Q: The target is a DeoR family transcriptional regulator from Flavonifractor: MPPSERRSEILRLLCKRRHETAINLATEFGVSERTIRNDLVILSCYYPIQVTWGRYGGVAHLPEWFHLENRMLSPKQEILLQKLKTALDGEELQVMNSILAQFALYWEYR

The starting design is a 69-residue minibinder: SEDDADQRQAMQLFINYMKDLLRKAPSYSREEKRENLEKLKNIYDLFSEEFKTPEIKRLYAETVKLYSQ

Here is the predicted structure of the unmutated complex.
């Protein structure tokens, strides 16, 4: 399984289960715990995943309020908002920046 | 190895994440800064000490300082 596909599946599992240990994820995907830990770093840069360190290589949590289908902008939605942002200033620009920071798949455009 | 490549990718993404936090700090409210600070600390603690390079430690300290104000 390609790393990007594995990370997408980890996110889907966390959306369903809300928490999971790094040990169990490593077993499910047939990879090392170090690989899962790196995946969690990468995912945590973009999603509200929290990891608690412990005996199990860490427990990844995803808060109950986060739902993938309801919270992420599509690429087309993000492109449109970026275009509209160029006409904003002051408080409206600050609000738009907050929306993009919270809901965009930000790293894909860097 | 693939684990080493994934480790380098995670380190670079975290560096970029911190640089992005520094750039975007003026656009966040006080509450948003507090939430980002908690997230930042959580990601940092995922790294073993050997992977907390001088660059990562420096950026981390700078970002924590800015977001704690």

How does it sit on the target?

A: The predictions give it no reliable placement. All structures and outcomes here are computed, and none has been checked by experiment.

Q: Do Asp6 to Leu, Glu32 to Asn and Asn42 to Trp together help or harm the binder?

A: They harm predicted binding. Position 6 in helix 1 and position 32 in helix 2 lose negative charges, while position 42, also in helix 2, gains a bulky ring. Neither design docks convincingly, so contacts cannot explain the decline.

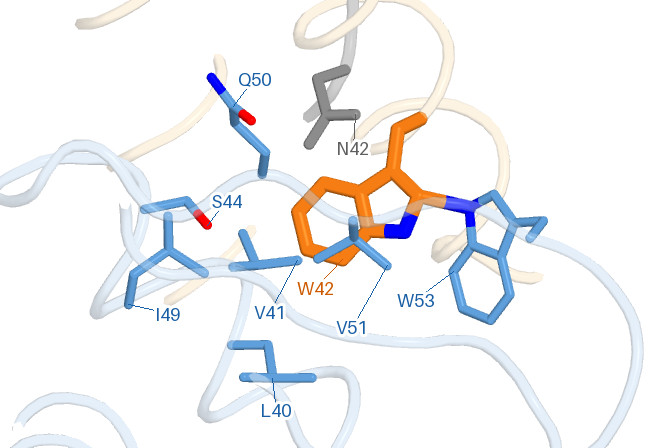
Asn42 to Trp near target Gln50, Val51 and Trp53, with the old side chain gray, the new one orange and target residues blue. Each close-up shows one of several predicted models, with close polar atoms joined by dashes; only those that persist from model to model count as bonds in the text.

Q: Is binding lower or higher after Ala10 to His?

A: Lower, as modelled. A small methyl group in helix 1 becomes a larger, polar ring that may be harder to accommodate, though there is no dependable pose to confirm that.

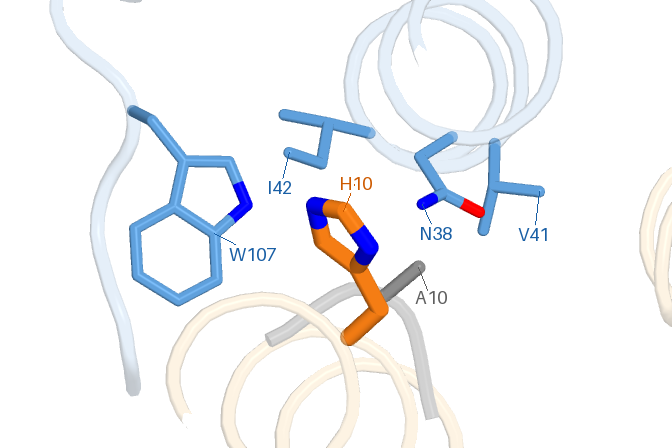
Ala10 to His beside target Asn38, Val41 and Ile42.

Q: Is combining Ala10 to Leu, Leu13 to Phe and Glu32 to Asp deleterious?

A: Yes, it is predicted to be. Two helix 1 side chains grow and an acid in helix 2 shortens. Placement remains uncertain, and no single mutation can be blamed.

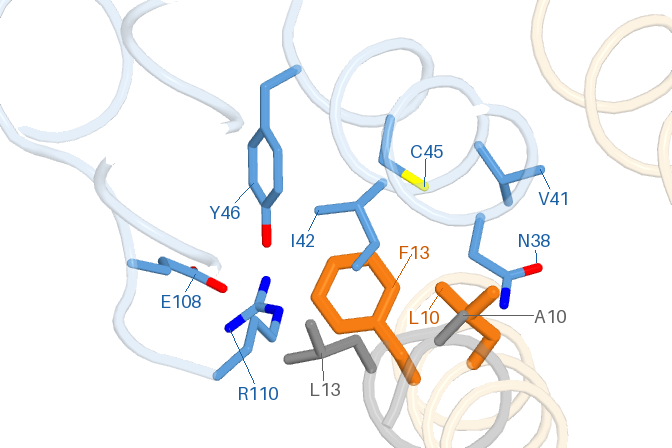
Leu13 to Phe and Ala10 to Leu with target Val41, Ile42, Cys45 and Tyr46.

Q: Which way does binding move with Asp20 to Ile, Lys39 to Val and Leu46 to Tyr?

A: Downward, in the prediction. Helices 1 and 2 each trade a charge for a branched hydrophobic group, and position 46 becomes aromatic. The binder still finds no clear position, leaving the cause open.

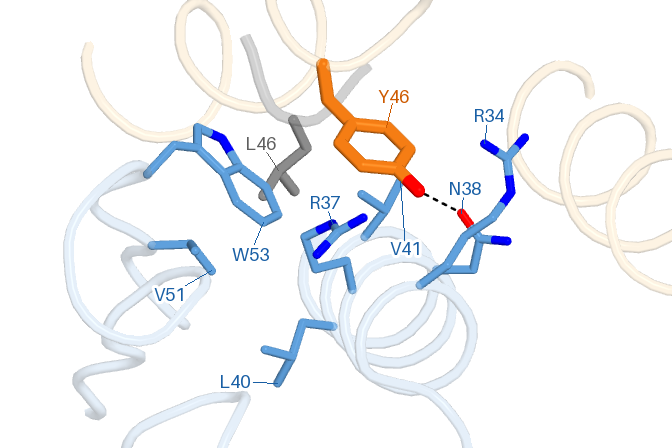
Leu46 to Tyr among target Leu40, Val41, Val51 and Trp53.

Q: Does the Arg23 to Tyr mutant outperform the starting design?

A: No, they are predicted to perform alike. Replacing this helix 1 charge with an aromatic ring leaves the docking unresolved, and the start remains the best design so far.

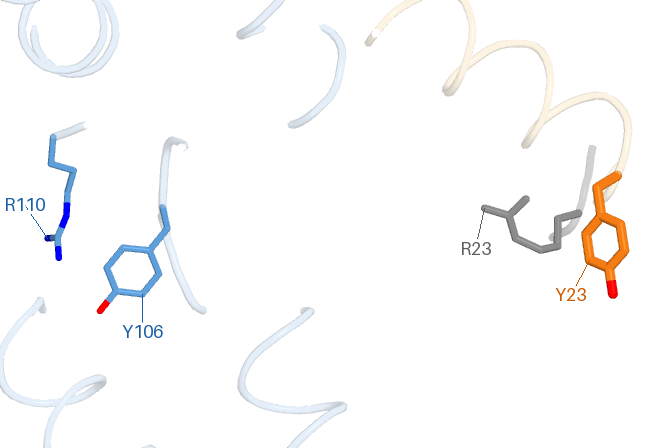
Arg23 to Tyr with target Tyr106 and Arg110.

Q: Tell me plainly whether Leu13 to Val helps or harms.

A: It helps predicted binding greatly, and this mutant becomes the best design so far. The previously unplaced binder now has a well-defined pose, with Val13 in helix 1 resting against target Ile42, Cys45 and Tyr46. Valine is still hydrophobic but shorter, so it plausibly fits this patch where leucine would hold the helix away.

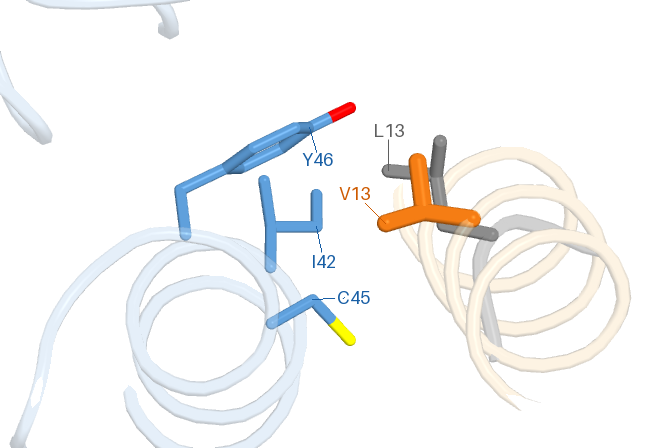
Leu13 to Val beside target Ile42, Cys45 and Tyr46.

Q: With Val13 in place, is binding lower or higher after Phe47 to Leu?

A: Essentially the same in the model, so Phe47 stays. Either side chain reaches target Val41 from this loop position, suggesting that the ring is dispensable. A new salt bridge between binder Glu50 and target Arg34 brings no net gain.

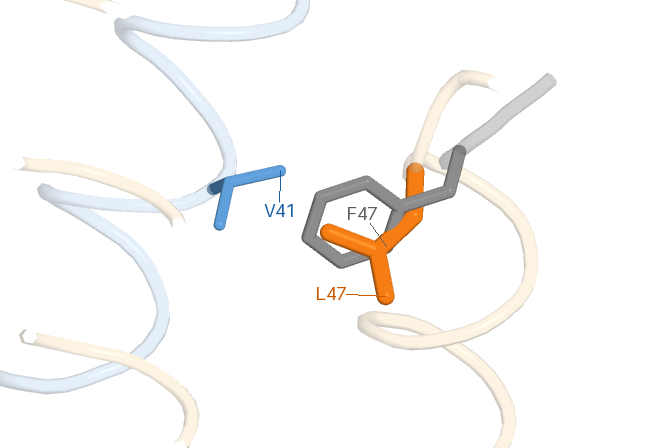
Phe47 to Leu next to target Val41.

Q: Is Asn42 to Gln deleterious?

A: Yes, predicted binding weakens. Asn42 lies against target Gln50 and Val51 and hydrogen-bonds to the Val51 backbone. Glutamine only grazes those residues and target Trp53. The amide is the same, so the extra length probably spoils the fit against this strand.

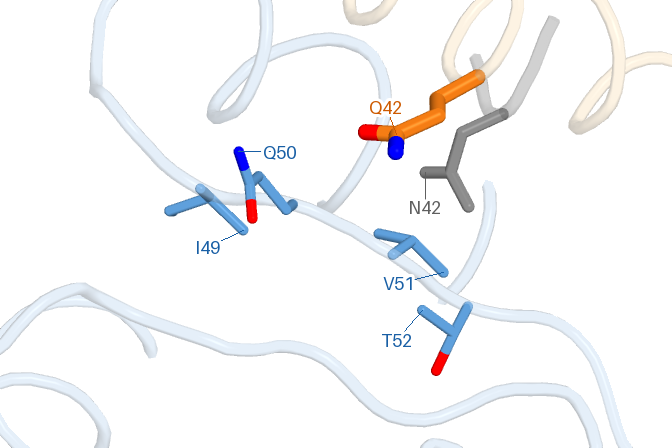
Asn42 to Gln alongside target Ile49, Gln50 and Val51.

Q: In which direction does Gln7 to Glu shift binding?

A: No shift is predicted, and Gln7 stays. This helix 1 position keeps touching target Asn38 but exchanges its hydrogen bond there for a salt bridge with target Arg34, which binder Asp3 now also contacts. The gains and loss may cancel.

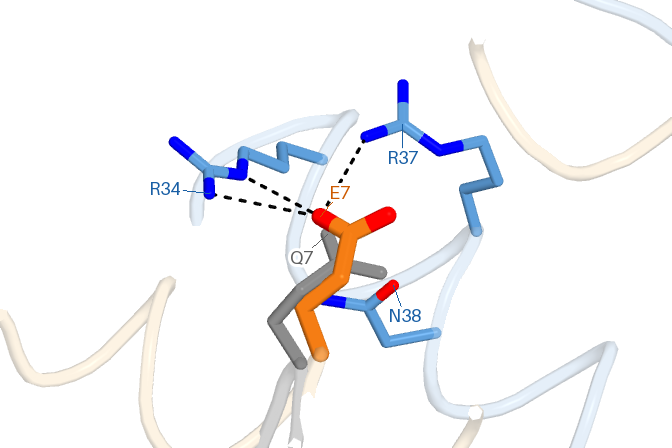
Gln7 to Glu with target Arg34, Arg37 and Asn38.

Q: Does Leu46 to Glu outperform the best design so far?

A: No, its computed binding is far worse. Leu46 in helix 2 nestles among target Leu40, Val41, Val51 and Trp53, whereas the mutant has no trustworthy pose. Burying a negative charge in that hydrophobic pocket is probably too costly.

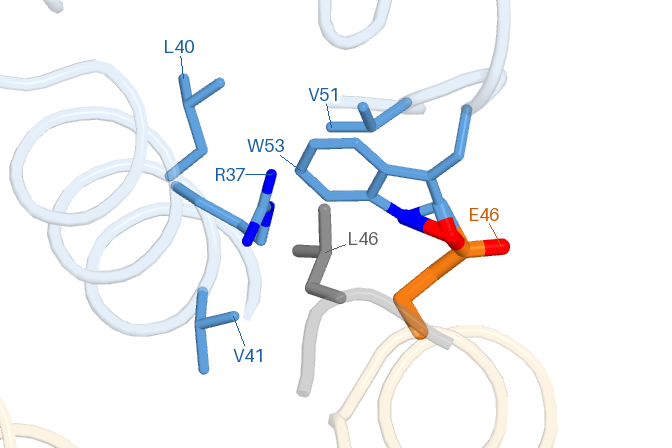
Leu46 to Glu among target Leu40, Val41, Val51 and Trp53.

Q: Does Lys39 to Gln help or harm?

A: It helps, by prediction, and is carried forward. Lys39 in helix 2 leans on target Ser44 and hydrogen-bonds to the backbones of target Ser44 and Tyr47. Glutamine keeps both bonds and adds one to the target's Ile49 backbone. An amide, able to both donate and accept, may suit this exposed backbone better.

Elsewhere, binder Phe14 gains contact with target Cys45, while binder Gln9 loses its hydrogen bond to target Arg7, and binder Leu46 and Phe51 ease off target Leu40 and Arg34, respectively.

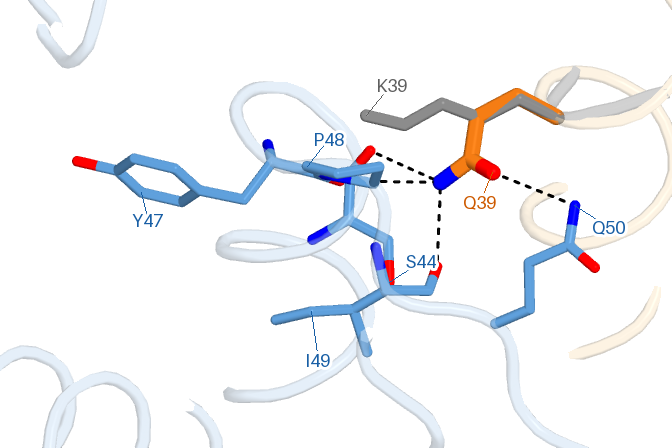
Lys39 to Gln near target Ser44, Tyr47 and Ile49, with the old binder laid onto the new pose.

Q: Is binding lower or higher after Asp6 to Asn, Phe47 to Met and Phe51 to Met?

A: Higher, as computed, and all three join the best design so far. Position 6 trades a salt bridge with target Arg6 for hydrogen bonds to target Arg7, Asp39 and the Thr35 backbone. A neutral amide may sit more comfortably among those mixed charges. In the loop, Met47 keeps the contact with target Val41, and Met51 settles against target Asn38, whereas Phe51 only brushes target Arg34.

Binder Gln9 and Leu46 regain their contacts with target Arg7 and Leu40, though binder Gln7 loses its hydrogen bond to target Asn38. The credit cannot be assigned to any one mutation.

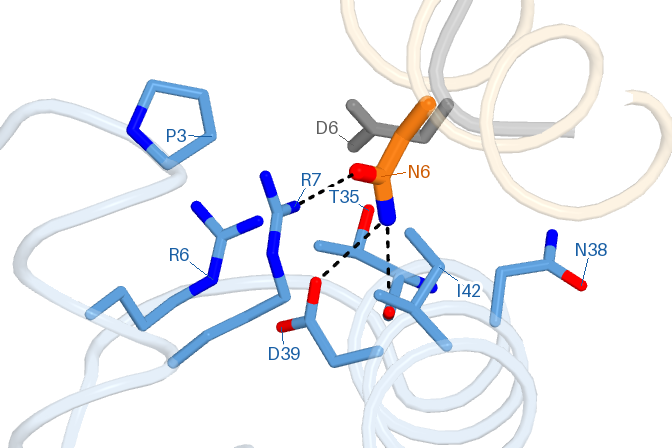
Asp6 to Asn among target Arg6, Arg7, Thr35 and Asp39.

Q: Is Gln7 to Met deleterious?

A: No, it is predicted to be neutral, and it is not kept. Methionine gives up the hydrogen bond to target Arg34 but still lies against target Asn38. Binder Glu50 forms a salt bridge with that arginine, which may compensate.

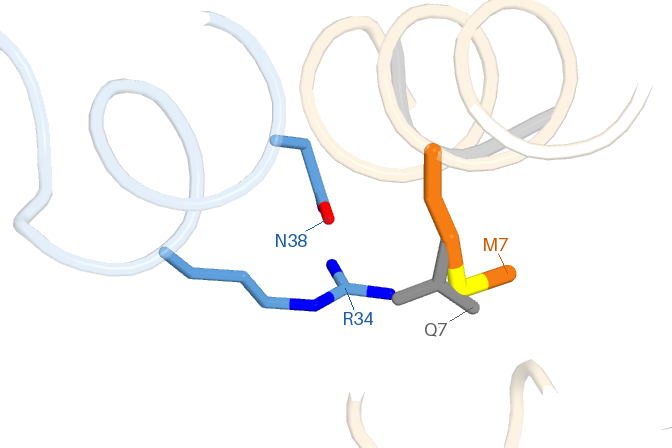
Gln7 to Met near target Arg34 and Asn38, with the old binder laid onto the new pose.

Q: Which way does binding go with Leu46 to Gln?

A: Neither way in the prediction, so Leu46 stays. Leucine contacts target Arg37, Leu40, Val41, Val51 and Trp53. Glutamine retains the packing against Val51 and Trp53 and hydrogen-bonds to target Ser44 and the Val41 backbone. Set beside glutamate in an earlier design, this suggests that the pocket tolerates a polar group if it is uncharged and finds partners.

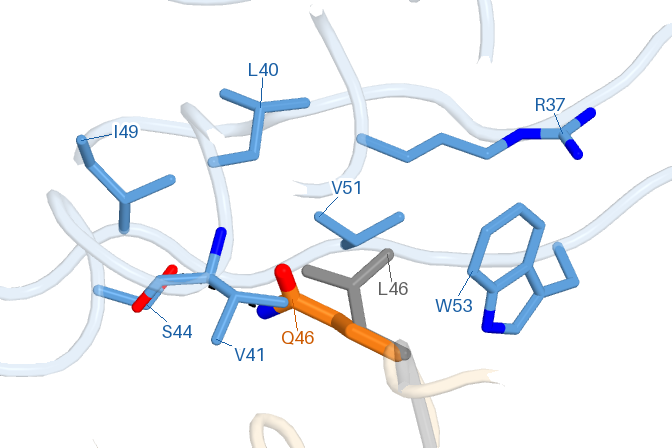
Leu46 to Gln with target Val41, Ser44, Val51 and Trp53.

Q: Does Asn42 to Leu outperform the best design so far?

A: No, their modelled binding is alike, and Asn42 stays. Leucine keeps the contact with target Gln50 but cannot hydrogen-bond to the target's Val51 backbone. That bond therefore looks dispensable. Reach may matter more, since leucine is about as long as asparagine and glutamine is longer.

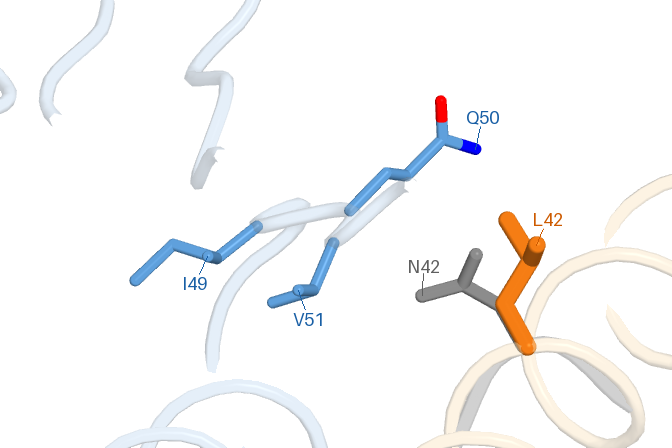
Asn42 to Leu alongside target Ile49, Gln50 and Val51.

Q: Are Asp4 to Arg, Gln7 to Asp and Ala10 to Met deleterious together?

A: Yes, expected binding falls. In helix 1, position 4 loses its salt bridge with target Arg34 and finds no lasting partner. Asp7 makes a salt bridge to that arginine in place of a hydrogen bond, and hydrogen-bonds to target Asn38 instead of packing there. Met10 touches target Asn38, Val41 and Ile42, just as alanine does.

Hydrogen bonds also vanish from binder Asp3 to target Ser32 and Thr35, and from binder Asn6 to target Arg7. The start of the helix seems to loosen, whether through charge reversal, added bulk or the combination.

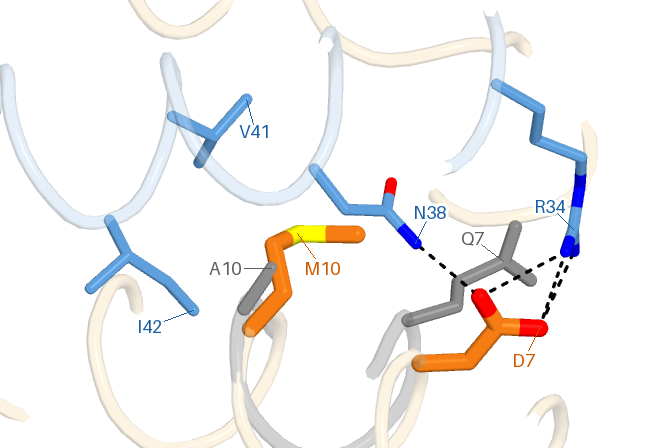
Ala10 to Met and Gln7 to Asp with target Arg34, Asn38, Val41 and Ile42.

Q: What direction does binding take with Asp4 to Met, Gln9 to Met and Phe14 to Trp?

A: Sharply downward, as predicted. Met4 loses the salt bridge to target Arg34. Met9 stays against target Ile42 but loses the hydrogen bond to target Arg7, and Trp14 only skims target Cys45, where phenylalanine packs. Binder Gln7 and Met51 also stop packing against target Asn38, and binder Met47 leaves target Val41. This suggests a wider disturbance, with no single culprit isolated.

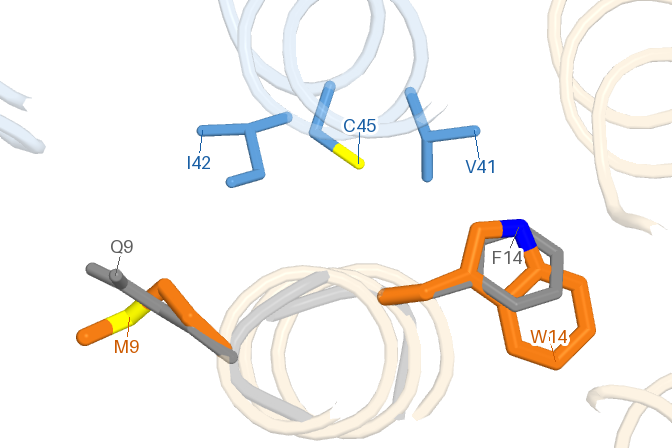
Gln9 to Met and Phe14 to Trp near target Val41, Ile42 and Cys45, with the old binder laid onto the new pose.

Q: Does Glu2 to Asp outperform the best design so far?

A: No, they are expected to bind alike, and Glu2 stays. The shorter acid loses the salt bridge with target Arg6 and makes no stable replacement. At the tip of helix 1, that pairing probably contributes little.

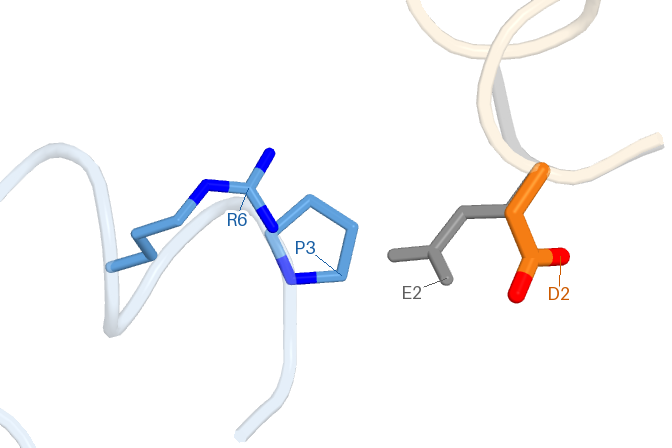
Glu2 to Asp near target Pro3 and Arg6.

Q: Which design is best overall?

A: The one carrying Leu13 to Val, Lys39 to Gln, Asp6 to Asn, Phe47 to Met and Phe51 to Met. It has a confidently modelled interface and far better predicted binding than the start.

Its sequence is: SEDDANQRQAMQVFINYMKDLLRKAPSYSREEKRENLEQLKNIYDLMSEEMKTPEIKRLYAETVKLYSQ

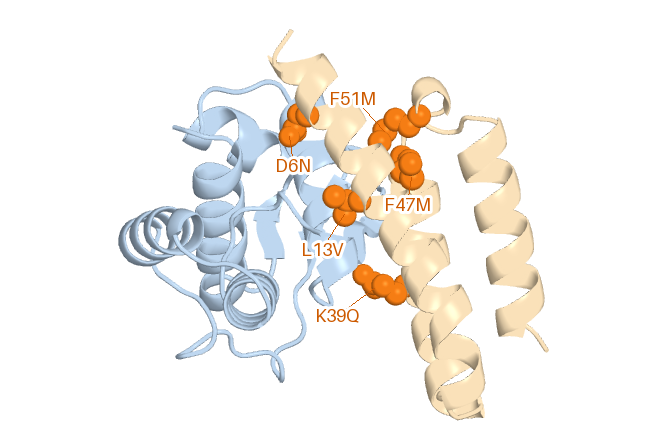
The final complex, with the target pale blue, the binder pale orange and side chains that differ from the start as orange spheres.

Q: What does this target want from a binder?

A: The predictions favor compact hydrophobic side chains against the target helix bearing Val41, Ile42 and Cys45. Binder Val13 is the clearest case, alongside Ala10, with Phe14, Tyr17 and Ile43 gathered around target Cys45. Binder position 46 suits leucine or uncharged glutamine beside target Val51 and Trp53, and Met47 and Met51 extend the packing.

Around that core, they favor binder Gln39 bonding to the target backbone and a side chain of asparagine's length at 42. Binder Asp3, Asp4, Asn6 and Gln9 supply polar contacts around target Arg7, Arg34 and Thr35, although their individual worth is untested. Binder positions 2, 7 and 47 tolerate the single swaps tried.

The predictions argue against a negative charge at binder position 46, leucine at 13, histidine at 10 and glutamine at 42. Less certainly, because the mutations come in groups, they also disfavor removing Asp4 while adding bulk along helix 1.